A nanobody against a TlpA family protein disulfide reductase

The binder covered a patch of loops and a short stretch of helix on a TlpA family protein disulfide reductase from Sphingobacterium sp. SGL-16, a surface mixing aromatic side chains with charged ones. All structures and binding outcomes here were computed, not measured.

Target sequence: MNHVRYSQILLDFWASWCGPCRKENPHVVAAYNTFKDKGFTVFGVSLDRDSQKEAWIKAIKDDGLDQWTHVSDLKFWSNEAALKYGVTGIPQNYLIDPSGKIIAKNLRGEQLHKTLEALLK

Starting nanobody: QVQLQESGGGLVQPGGSLRLSCAASGRTSGAIEMSWFRQAPGKEREFVATARVSDGRTFYADSVQGRFTVSRDNAKNTVYLQMNSLKPEDTAVYYCAIALLTPTGIIRPYWGQGTQVTVSS

Predicted structure:
């Protein structure tokens, strides 16, 4: 019987209107597909505003992000999670271990893959 | 470095109108959106309105929809907020923000110092 545990979570701050975020999304999808069976998952937090809820949902589907959980309070730059984590610009992310400790941040492109490869073997 | 200067705040009676202005100076290349936020005493800063730079589309908070109009003068890097049918609940410090795409590929908001709007009979 196969046993899947989440040992690493990427907390990913983005938005549908954020061009650089959309450019990074394929890298996040590739990392998810490579490492999901080794305990990796993503948790998306969107800085979309209320008037862009449909654009946010469409972006999740268009970019292939519908494989993991997405949340937003739809408060744009006043997003409460973003404020709590000190996010002052996007894209931004945090890699979180099972204890809830942040063990890496701002992992983009190939750096995301390399970091997960080192941690999940 | 970008600097934002708000003007046009003041004291107005309920039902009255005010027009706020915000001029951006310094480094404004990479501008994505210019926005208005407000913060009432004892409350957190909240989104009011946005004008997108690329196509001029506008977005509003539900609480101001139909009463406030945001607009932008491309030539002057200036955003305006026309506030009509003002209510005591609109009393707040109004902040201008500009979202810039940085050379490192991050979209970051920069904030003005605010202008006081007081709606009182």

Numbering runs sequentially along each chain, without an antibody scheme. At the start, the binder's CDR3 lay across target Trp17, Cys18, Pro20 and the loop from Thr88 to Ile90. Its framework residues Phe37 and Phe47 rested on target Phe76, while CDR1 and CDR2 met target Arg49. Every mutation was made in the binder, on the running best.

Isoleucine 107 to phenylalanine, in CDR3, was predicted to impair binding. Ile107 had nestled against target Trp17, Cys18, Pro20 and Trp77, with a backbone hydrogen bond to Ile90. The mutant could not be placed reliably, so a poor fit for the rigid ring is only an inference.

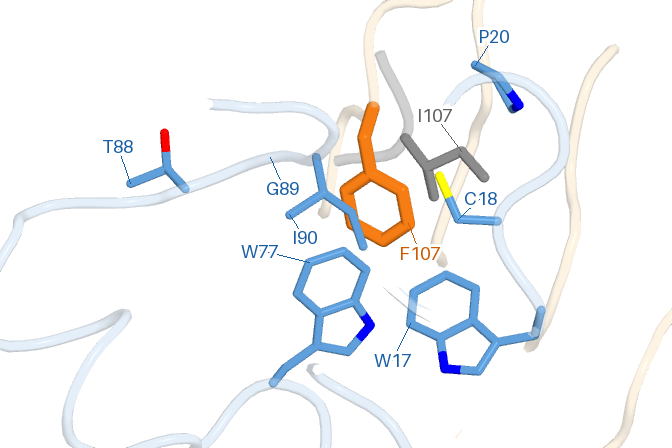
Isoleucine 107 (gray) to phenylalanine (orange), overlaid on the earlier pose, with target residues including Trp17, Pro20 and Trp77 in blue. Only one of the repeated predictions is pictured each time, with dashes for its possible hydrogen bonds; the description keeps to bonds found in a majority of the models.

Glycine 105 to isoleucine, also in CDR3, came out far behind in the prediction. The glycine had only grazed target Pro20, Ile90, Pro91 and Arg108. No dependable pose emerged, but a branched, greasy side chain may have been awkward at this point in the loop.

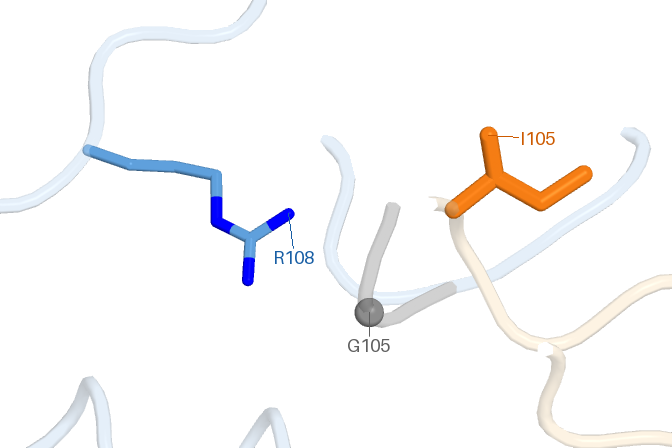
Glycine 105 to isoleucine, overlaid on the earlier pose, near target Arg108.

Phenylalanine 59 to tryptophan with threonine 104 to serine gave a better predicted binder and became the running best. In CDR2, the larger ring traded target Arg49 for Ser51 and kept Gln52. In CDR3, Ser104 retained the backbone hydrogen bond to target Arg108, although the binder's own Arg108 lost its bond to the backbone of target Thr88. This mutant alone could not apportion the credit.

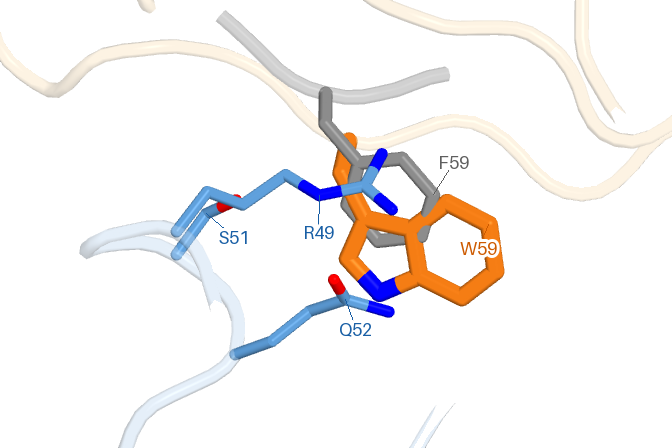
Phenylalanine 59 to tryptophan, with target Arg49, Ser51 and Gln52.

With threonine 50 to isoleucine and glycine 105 to alanine, the modelled interface deteriorated sharply. Thr50, in CDR2, had leaned on target Arg49, and Gly105 had made only glancing contact. The mutant's placement was uncertain, and either mutation could have been responsible.

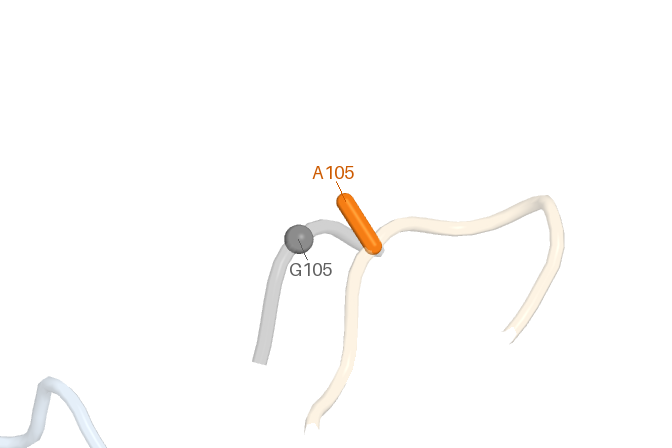
Glycine 105 to alanine, overlaid on the earlier pose, with no target residue close enough to draw.

Isoleucine 107 to methionine left predicted binding about the same and was not kept. The flexible chain held on to target Trp17, Cys18, Pro20 and the Ile90 backbone, but no longer lay against Trp77.

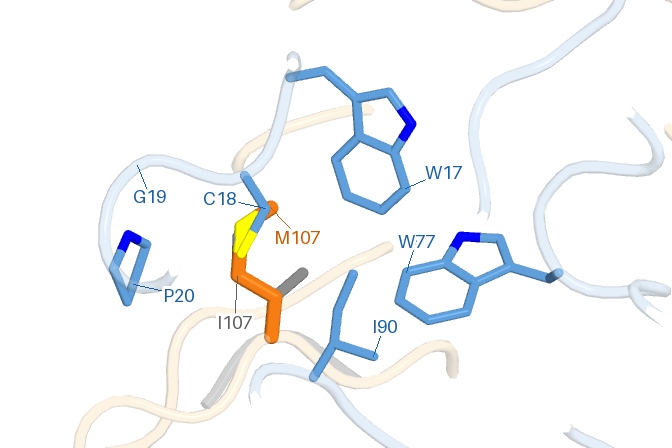
Isoleucine 107 to methionine, among target Trp17, Cys18, Pro20, Trp77 and Ile90.

Glycine 30 to asparagine, in CDR1, was predicted to improve binding and was carried forward. Neither residue touched the target consistently. Binder Arg108 regained its hydrogen bond to the backbone of target Thr88, but the local contacts did not explain the gain.

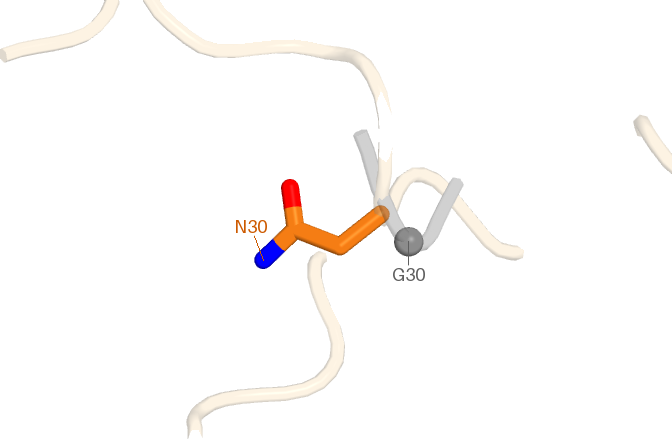
Glycine 30 to asparagine, with no target residue close enough to draw.

Threonine 50 to asparagine came out level in the prediction, so threonine stayed. Where it had pressed on target Arg49, asparagine merely brushed Arg49 and Phe76. Close packing here apparently mattered little.

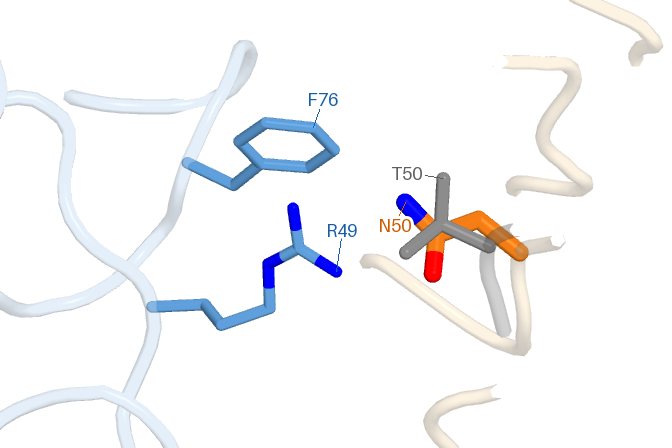
Threonine 50 to asparagine, beside target Arg49 and Phe76.

Serine 104 to lysine with glycine 105 to phenylalanine made a poorer predicted binder. Lys104 kept the backbone bond to target Arg108 and Phe105 settled on target Pro20, while binder Ile106 lost contact with target Pro91. A lysine near target Arg108 may have been repelled, though the two mutations were not separated.

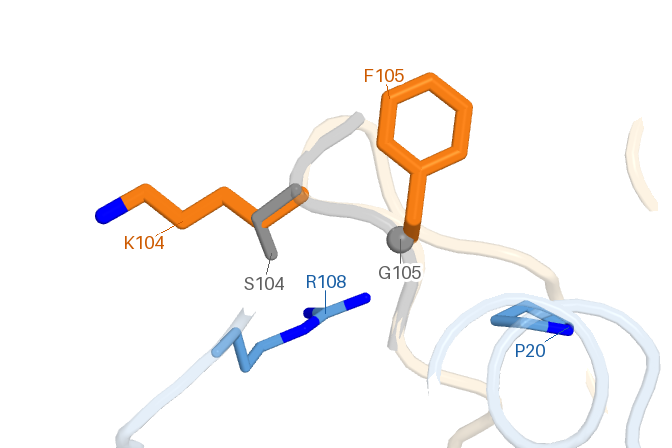
Serine 104 to lysine and glycine 105 to phenylalanine, with target Pro20 and Arg108.

Isoleucine 107 to methionine, repeated now that Asn30 was present, came out behind in the prediction. Again it kept the other contacts and gave up target Trp77. The same change in contacts had earlier been neutral, so methionine looked at best a marginal substitute.

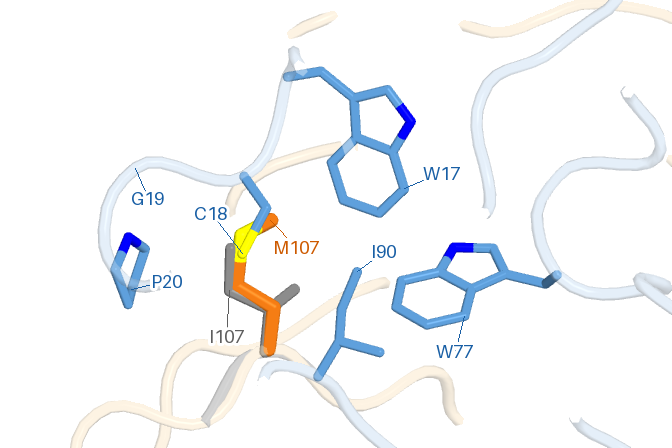
Isoleucine 107 to methionine, with target Trp17, Cys18, Pro20, Trp77 and Ile90.

Glycine 105 to glutamate improved the modelled interface and became the running best. In place of glycine's faint contacts, Glu105 lay against target Pro20, formed a salt bridge with Lys23 and made a backbone hydrogen bond to target Arg108. Binder Ile106 left target Pro91, and framework Glu44 was no longer close to the like charge of target Glu80. The position evidently had room for a side chain, and an acid probably suited this positive neighborhood better than the nonpolar residues had.

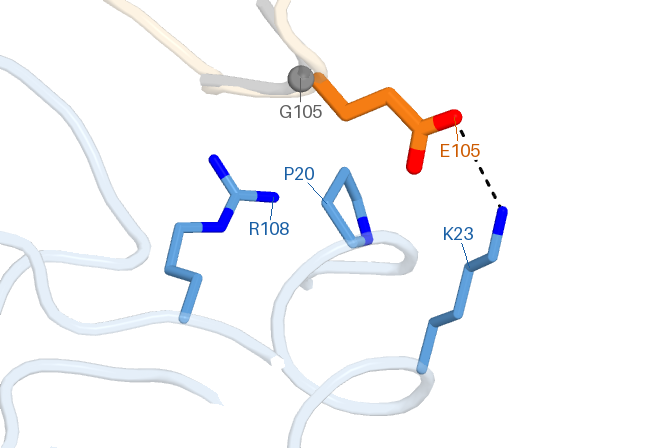
Glycine 105 to glutamate, with target Pro20, Lys23 and Arg108.

Isoleucine 107 to proline was predicted to impair binding severely. The model found no trustworthy pose. Proline lacks a backbone NH and restricts the chain, so it may have disrupted both the pairing with target Ile90 and the hydrophobic packing around it.

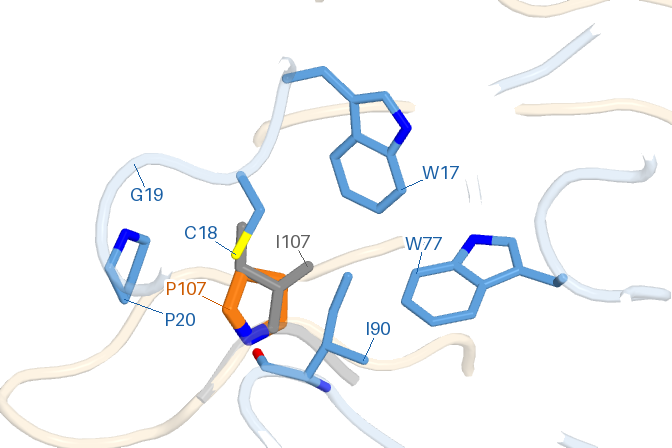
Isoleucine 107 to proline, overlaid on the earlier pose, with target Trp17, Pro20, Trp77 and Ile90.

Isoleucine 106 to threonine, in CDR3, made little difference to predicted binding and was not adopted. Threonine still sat on target Gly89 and Ile90 and added a hydrogen bond to target Arg108. Binder Glu44 gained a salt bridge with target Lys75 but again neared Glu80. Position 106 seemed to accept a polar residue with similar branching.

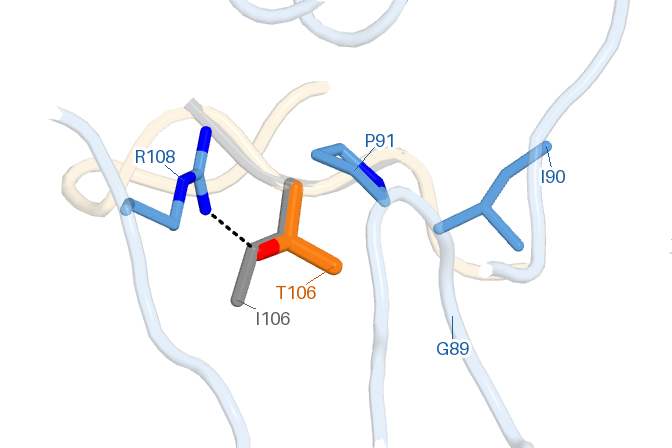
Isoleucine 106 to threonine, with target Gly89, Ile90, Pro91 and Arg108.

Serine 104 to asparagine with glutamate 105 to proline gave a far poorer predicted binder. Asn104 lost the backbone bond to target Arg108. Pro105 kept its own bond and the Pro20 contact, but could not pair with target Lys23. Binder Ile106 shifted from target Gly89 toward Pro91, Trp59 left target Ser51, and binder Arg108 lost a hydrogen bond to target Thr88. The missing charge and a stiffer loop are plausible causes, though neither mutation was tested alone.

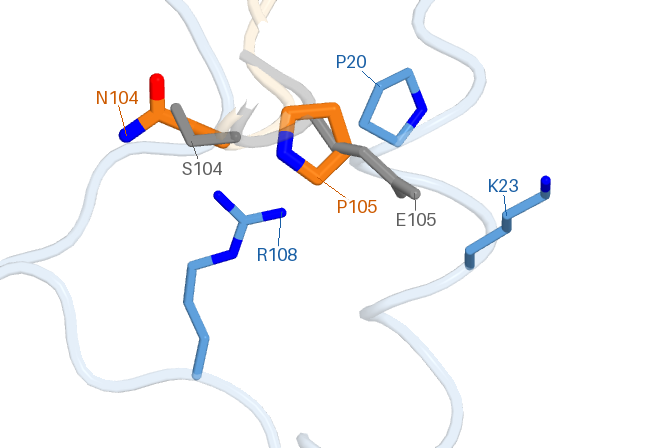
Serine 104 to asparagine and glutamate 105 to proline, with target Pro20, Lys23 and Arg108.

After glutamate 33 to glutamine, in CDR1, the modelled interface deteriorated greatly. The salt bridge with target Arg49 vanished and the binder shifted, leaving Gln33 against target Ile9. Glu105 lost its backbone bond to target Arg108, and binder Arg108 lost side-chain contact with target Thr88. Since the two side chains are nearly the same size, the charge probably helped hold the pose.

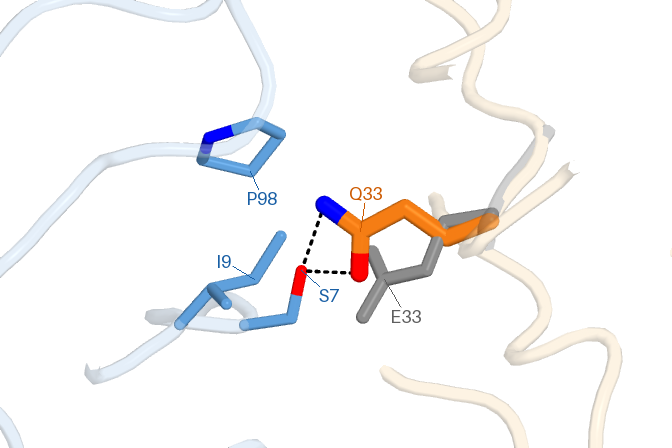
Glutamate 33 to glutamine, with the old binder overlaid on the new pose, near target Ser7, Ile9 and Pro98.

Isoleucine 107 to tryptophan fell far behind in the prediction. It kept target Trp17, Pro20 and the Ile90 backbone bond but lost Cys18 and Trp77, and binder Trp59 came off target Ser51. As with phenylalanine, an aromatic ring seemed the wrong shape for this hydrophobic site.

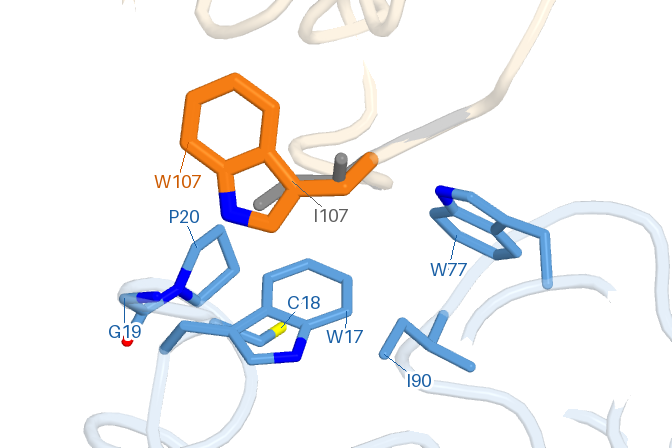
Isoleucine 107 to tryptophan, among target Trp17, Cys18, Pro20, Trp77 and Ile90.

Tryptophan 59 to phenylalanine was predicted to impair binding. The smaller ring returned to target Arg49 and Gln52, giving up Ser51. This reversal isolated position 59 and suggested that tryptophan's broader face had contributed to the earlier paired gain.

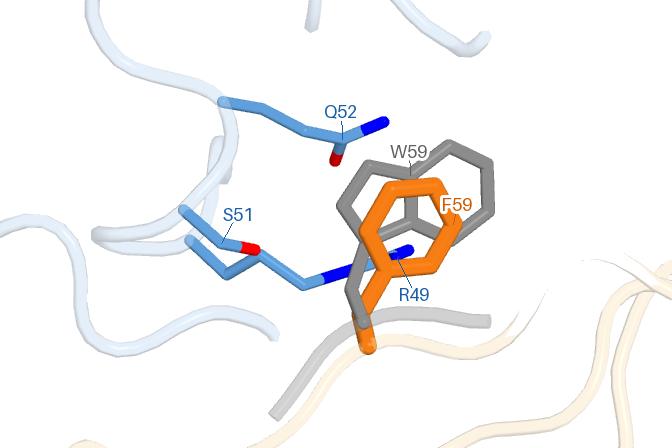
Tryptophan 59 to phenylalanine, with target Arg49, Ser51 and Gln52.

Alanine 99 to glycine with arginine 108 to lysine, both in CDR3, left the prediction essentially unchanged and was not kept. Gly99 lost alanine's light touch on target Trp77, and Lys108 rested on target Thr88 without arginine's hydrogen bonds. Binder Glu33 exchanged its Arg49 salt bridge for packing on target Phe76 and a hydrogen bond to Trp77, while binder Ile32 reached target Trp17. These new contacts may have offset the losses.

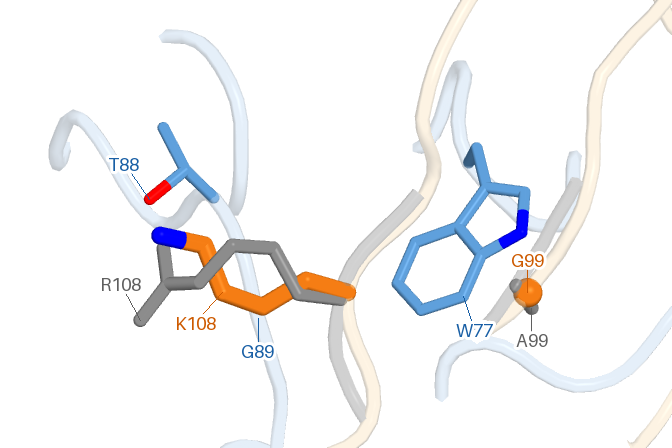
Alanine 99 to glycine and arginine 108 to lysine, with target Trp77, Thr88 and Gly89.

The best design overall carried Asn30, Trp59, Ser104 and Glu105. It was a far better predicted binder than the start, with a confidently modelled interface.

Final sequence: QVQLQESGGGLVQPGGSLRLSCAASGRTSNAIEMSWFRQAPGKEREFVATARVSDGRTWYADSVQGRFTVSRDNAKNTVYLQMNSLKPEDTAVYYCAIALLTPSEIIRPYWGQGTQVTVSS

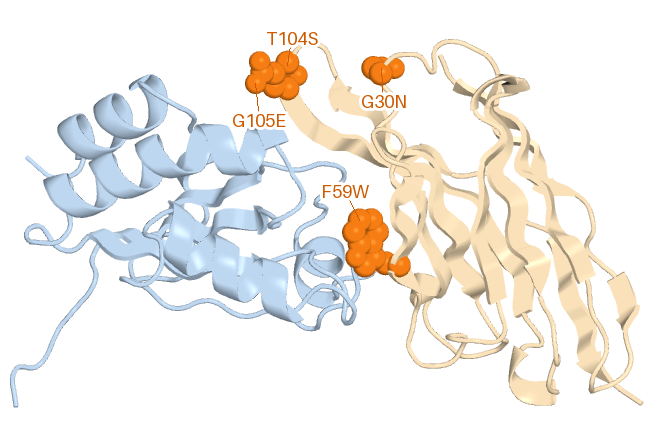
The final complex, with the target pale blue, the binder pale orange and the side chains that differ from the start as orange spheres.

Against this target, the predictions favored isoleucine at binder position 107, packed among target Trp17, Cys18, Pro20 and Trp77 with its backbone bonded to Ile90. They favored glutamate at 105 facing target Lys23, glutamate at 33 near target Arg49, and tryptophan at 59 over target Ser51 and Gln52. Binder Phe37, Phe47, Pro109 and Trp111 covered target Phe76 and Trp77 but were never varied. Asn30 helped for unclear reasons, Ser104 was never tested alone, and positions 50 and 106 tolerated small polar replacements. The mutations to avoid, by these predictions, were aromatics or proline at 107, isoleucine at 105, and removal of the charge at 33.